Client: How can a nanobody grip a site that mixes greasy methionine and tyrosine side chains with charged glutamates and a lysine? The target is the fructose-specific IIB component of a PTS system from the Terrabacteria group.

Target sequence: MTKKIVAVTACIAGIAHTYMAAENLKKYAKKEGYSIKVETQGAMGLENRLSQSDIDDADVVIFAVDTTVQEADRFEGKKVYKVGTSAVVKDGKAAIDNAVAQVE

Starting nanobody: QVQLQESGGGLVQAGGSLRLSCTTSGFTPGLSFDSWFRQAPGEEREFVGAIPTRGDKTDYADSVKGRFTISRDNAKNTFYLQMNSLKTEDTAVYYCAKIEVRRSSSGHSLKYYWGQGTQVTVSS

Consultant: It must cover hydrophobic surface while compensating any polar groups it takes away from water. All structures and binding effects here are computed predictions, with no laboratory measurement behind them. Numbering is sequential along each chain, rather than by antibody convention.

Initially, the binder's CDR loops and framework residues F37 and F47 surround the target helix bearing H17, Y19, M20, E23 and K26. They also reach target loop residues I15, M44, E47 and N48. Each mutant is compared with the baseline, the best design so far.

Client: What do S106G and H108V do together in CDR3?

Consultant: This mutant scores above the start and becomes the baseline. Both positions keep their backbone hydrogen bonds, 106 to target N48 and 108 to target K26. Valine retains histidine's contact with target Y19 and adds M44 and E47, while binder Y112 now meets target E23. Better packing may explain the gain, but neither substitution can be credited alone.

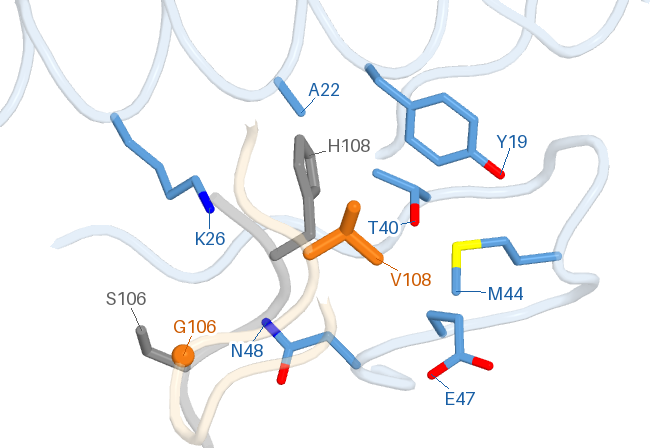
H108V and S106G near target Y19, K26, M44, E47 and N48, with old side chains gray, new ones orange and target residues blue. Throughout, dashed lines are the polar contacts of just the one model drawn; the text follows the consensus of the predictions, so the two can differ.

Client: And S109E, in the same loop?

Consultant: Predicted binding is stronger, so E109 is carried forward. Neither serine nor glutamate touches the target consistently. Binder F33 gains contact with target M20, but the contacts offer no clear explanation.

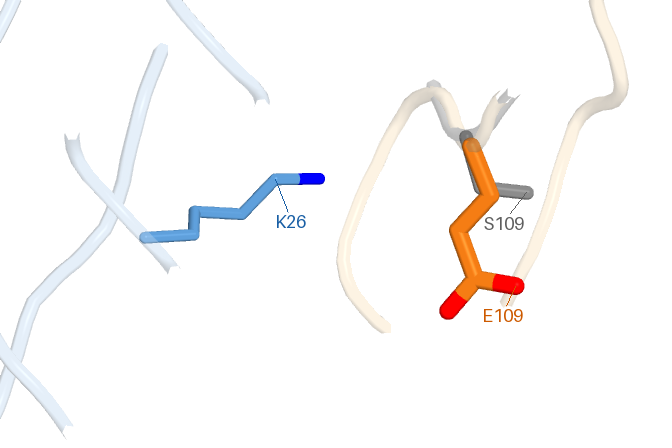
S109E with target K26.

Client: How does R103Y fare in CDR3?

Consultant: It scores below the baseline, so R103 stays. Arginine lies against target M44 and E47 and forms a salt bridge with the latter. Tyrosine still touches E47 but has no positive charge to pair with it, which probably accounts for the drop.

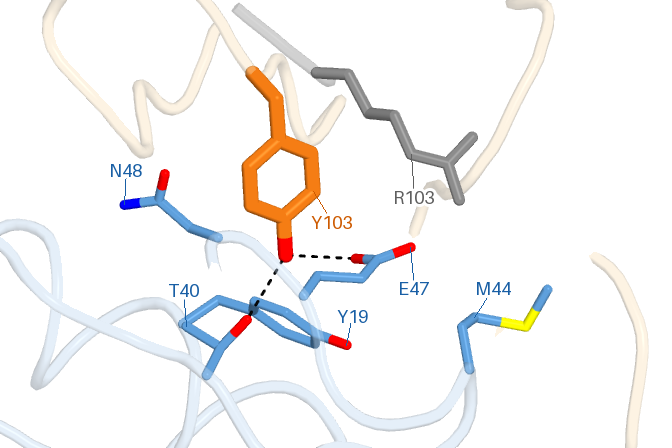
R103Y near target Y19, M44 and E47.

Client: What about I99K with G106Q, both in CDR3?

Consultant: Predicted binding is far weaker, and both are discarded. Binder I99 only grazes target M20, as G106 does target K26 and N48. The mutant cannot be placed reliably on the target, so its contacts are unknown. A charge beside methionine could be costly, as could losing glycine's flexibility, but these effects cannot be separated.

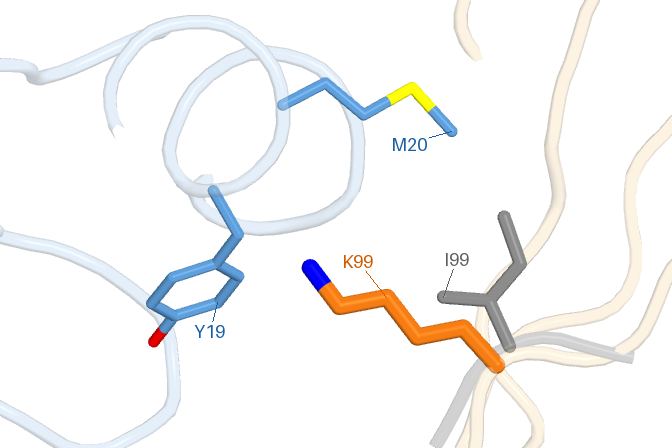
I99K near target Y19 and M20, with the mutant laid onto the baseline's pose.

Client: Y112F removes a hydroxyl from CDR3. What follows?

Consultant: The mutant is predicted to bind far more weakly and is dropped. Tyrosine rests against target E23 and hydrogen-bonds to it, whereas phenylalanine makes no lasting target contact. Some packing on target I15, A16 and M20 also disappears. The hydroxyl plausibly anchors this end of the loop to the carboxylate.

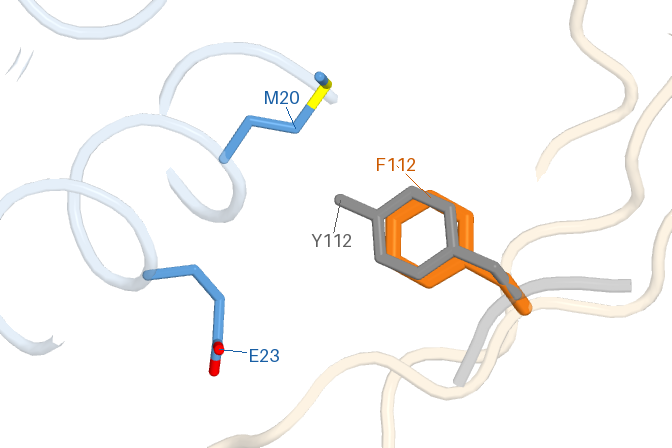
Y112F beside target M20 and E23.

Client: What happens with R103G?

Consultant: It scores below the baseline, which stands. Glycine loses both the salt bridge to target E47 and the contact with M44, and binder V101 and V108 each lose some packing on that patch. Arginine may therefore support its neighbours as well as supplying charge.

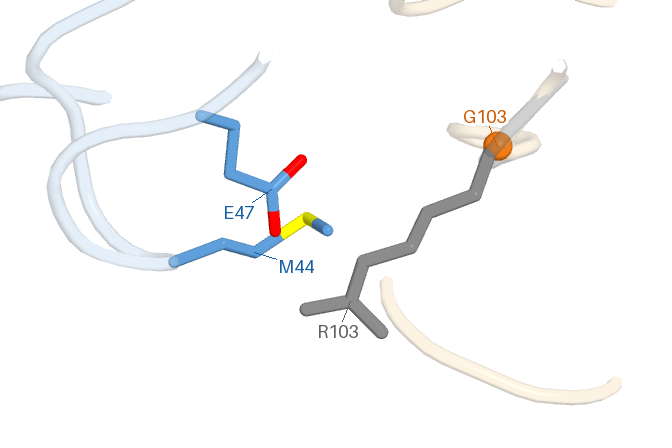
R103G beside target M44 and E47.

Client: And V101K, nearby in CDR3?

Consultant: Predicted binding is weaker, so valine stays. Valine touches target Y19 and M44. Lysine keeps Y19 and gains a salt bridge to target E47, yet both it and binder R103 lose M44. A second positive partner for that glutamate apparently cannot repay the lost hydrophobic contact.

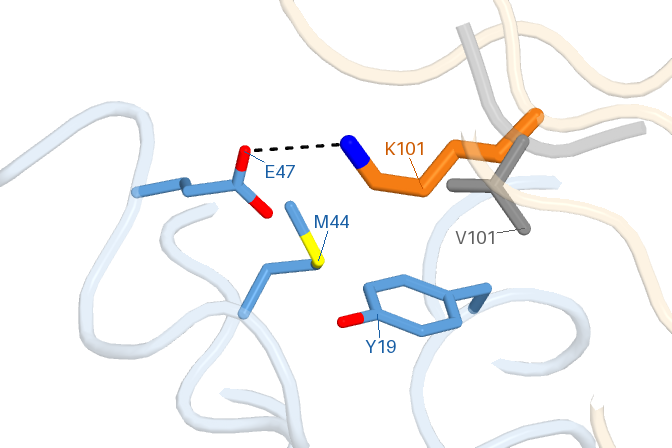
V101K among target Y19, M44 and E47.

Client: How does Y112R compare?

Consultant: It scores about level with the baseline, which keeps tyrosine. A salt bridge to target E23 replaces the hydrogen bond and packing, while binder F33 and F37 lose target M20. Taken with the phenylalanine result, this suggests that a polar link to E23 matters more than an aromatic ring.

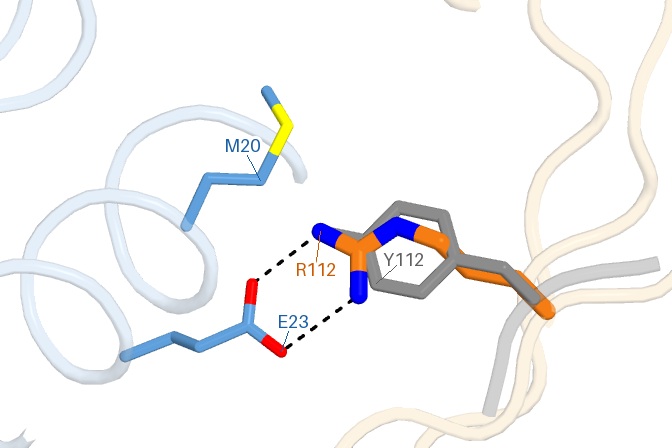
Y112R beside target M20 and E23.

Client: What comes of pairing R103S with G106A?

Consultant: The pair is predicted to bind more weakly and is set aside. Serine only brushes target M44 and E47, with no salt bridge. Alanine, like glycine, skims target K26 and N48. Losing arginine is the likelier cause given the other substitutions at 103, although alanine's effect is not isolated.

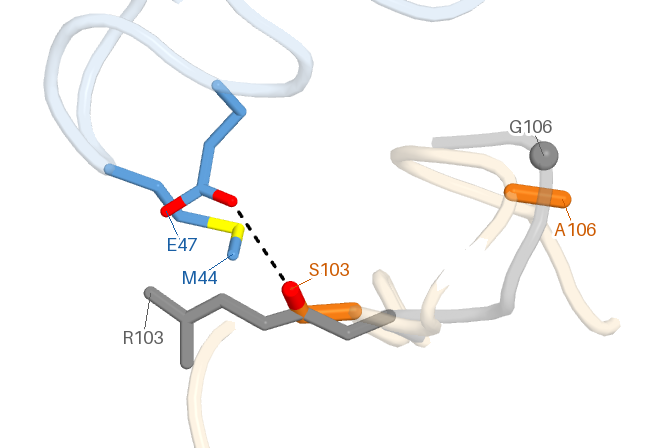
R103S and G106A with target M44 and E47.

Client: What does L31F do in CDR1?

Consultant: This mutant is predicted to bind more tightly and becomes the baseline. Leucine touches only target M44 at this stage, while phenylalanine reaches I15, Y19, A43 and M44. The broader ring seems to fill a hydrophobic space between the target's helix and loops, outweighing binder F33's lost contact with target M20.

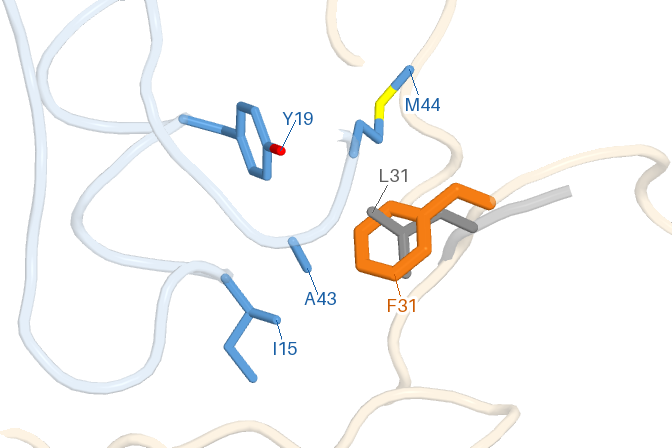
L31F among target I15, Y19, A43 and M44.

Client: And I51V with D59S in CDR2?

Consultant: That mutant scores far below the baseline and is rejected. Binder D59 nestles against target A13, I15, A16 and H17, hydrogen-bonding to the backbone of A16 and H17 and to the H17 side chain. A carboxylate suits the exposed backbone amides at the start of a helix. Serine instead touches target G14 and bonds to its backbone, while valine loses I51's faint contact with target I15. The lost aspartate network probably dominates, though both substitutions may contribute.

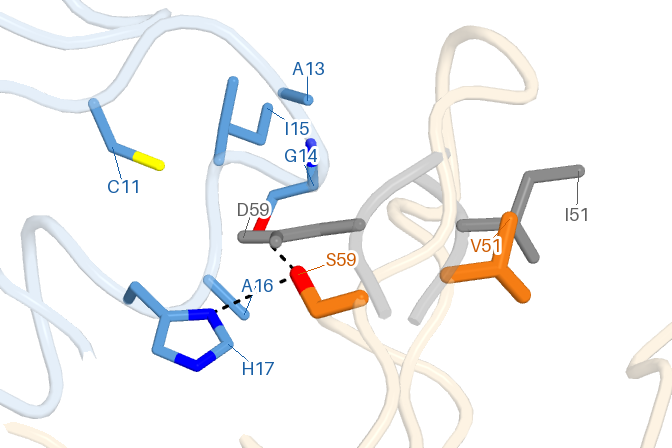
D59S and I51V near target A13, G14, I15, A16 and H17.

Client: What about D59Y alone?

Consultant: Predicted binding is far weaker, so D59 remains. No trustworthy arrangement of the complex emerges, leaving tyrosine's contacts unknown. A bulky neutral ring presumably cannot reproduce aspartate's compact hydrogen bonding to target A16 and H17.

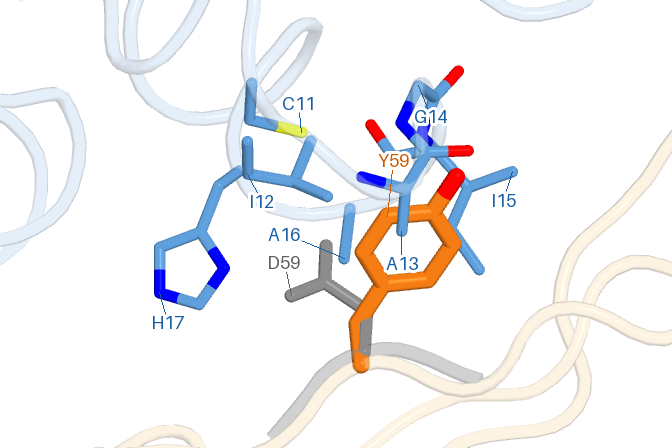
D59Y near target A13, I15, A16 and H17, with the mutant laid onto the baseline's pose.

Client: How does G106T fare in CDR3?

Consultant: Predicted binding is essentially unchanged, and glycine stays. In this baseline, glycine's backbone bonds to target K26. Threonine hydrogen-bonds to K26 and uses its backbone to bond with target N48 and the V38 backbone. The added bonds bring no clear gain, perhaps because they merely replace bonds to water.

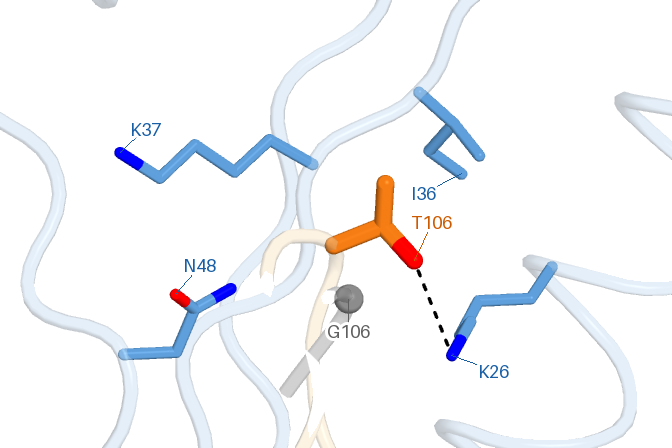
G106T near target K26, I36, K37 and N48.

Client: What if F31L and V108H restore two starting residues?

Consultant: The mutant scores far below the baseline and is not kept. Leucine holds target Y19 and M44 but lacks phenylalanine's reach to I15 and A43. Histidine keeps valine's contacts, adds target M44 and hydrogen-bonds to E47, while binder R103 loses its packing on both. Histidine may crowd arginine, but its share of the loss is uncertain because the favored F31 goes too.

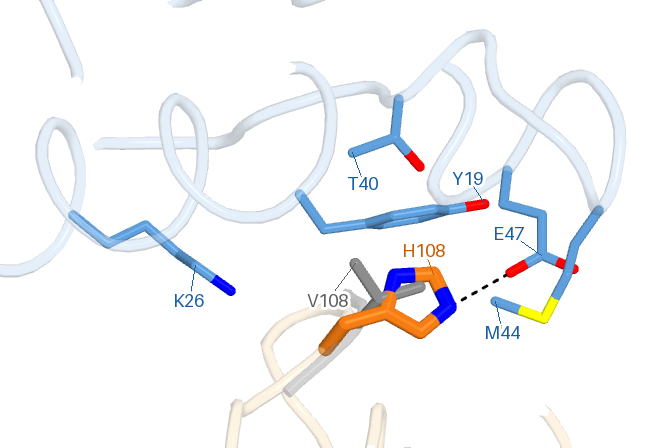
V108H near target Y19, K26, M44 and E47.

Client: And V101L in CDR3?

Consultant: It scores about the same as the baseline, so valine is retained. Both side chains touch target Y19 and M44, and binder V108 gains M44. The position seems to tolerate extra bulk when it is hydrophobic.

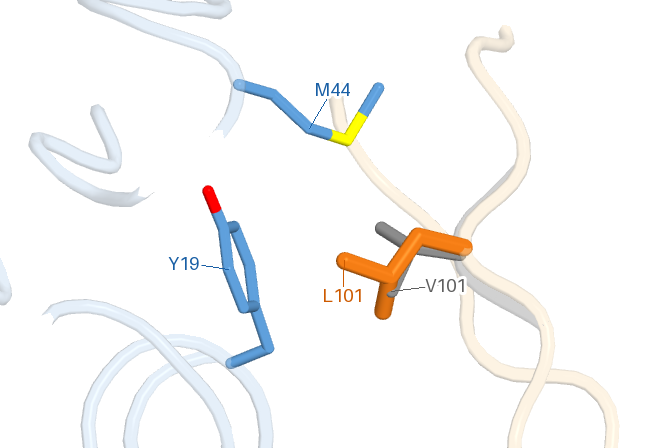
V101L beside target Y19 and M44.

Client: What does F31L do alongside V108Q?

Consultant: This pair is predicted to bind far more weakly, leaving the baseline in place. Leucine again gives up target I15 and A43. Glutamine keeps the target Y19 and K26 contacts and trades packing on E47 for hydrogen bonds to T40, E47 and N48. Meanwhile, binder D59 loses packing on target A13 and A16, and binder R103 on target M44. The new bonds apparently cannot offset those losses, though glutamine's own effect is unresolved.

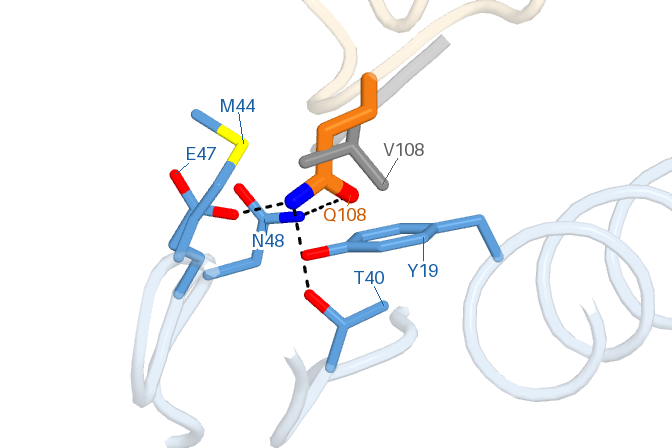
V108Q near target Y19, T40, M44, E47 and N48.

Client: Which design comes out best overall?

Consultant: The one carrying L31F, S106G, H108V and S109E. It scores far above the start, and its interface is predicted with confidence.

Final nanobody: QVQLQESGGGLVQAGGSLRLSCTTSGFTPGFSFDSWFRQAPGEEREFVGAIPTRGDKTDYADSVKGRFTISRDNAKNTFYLQMNSLKTEDTAVYYCAKIEVRRSSGGVELKYYWGQGTQVTVSS

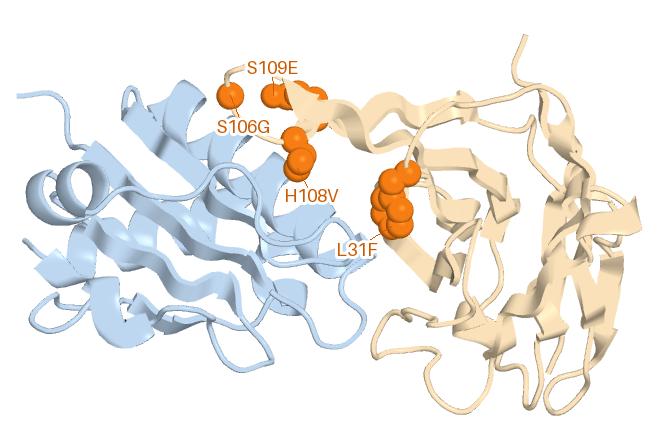
The final complex, with the target pale blue, the binder pale orange and side chains that differ from the start as orange spheres.

Client: So what does this target want from a binder?

Consultant: The predictions favor hydrophobic cover around target Y19 and M44: phenylalanine at binder position 31, valine or leucine at 101 and, less certainly, valine at 108. Binder F37, F47 and L110 cover target M20, though no substitution probes them.

Around that centre, they favor specific polar partners: aspartate at 59 for target A16 and H17, arginine at 103 for target E47, and tyrosine or arginine at 112 for target E23. Binder position 106 accepts glycine or threonine, and glutamate is preferred to serine at 109 for unclear reasons.

They argue against removing those polar partners, putting lysine at 101, or giving up hydrophobic packing simply to add hydrogen bonds or salt bridges.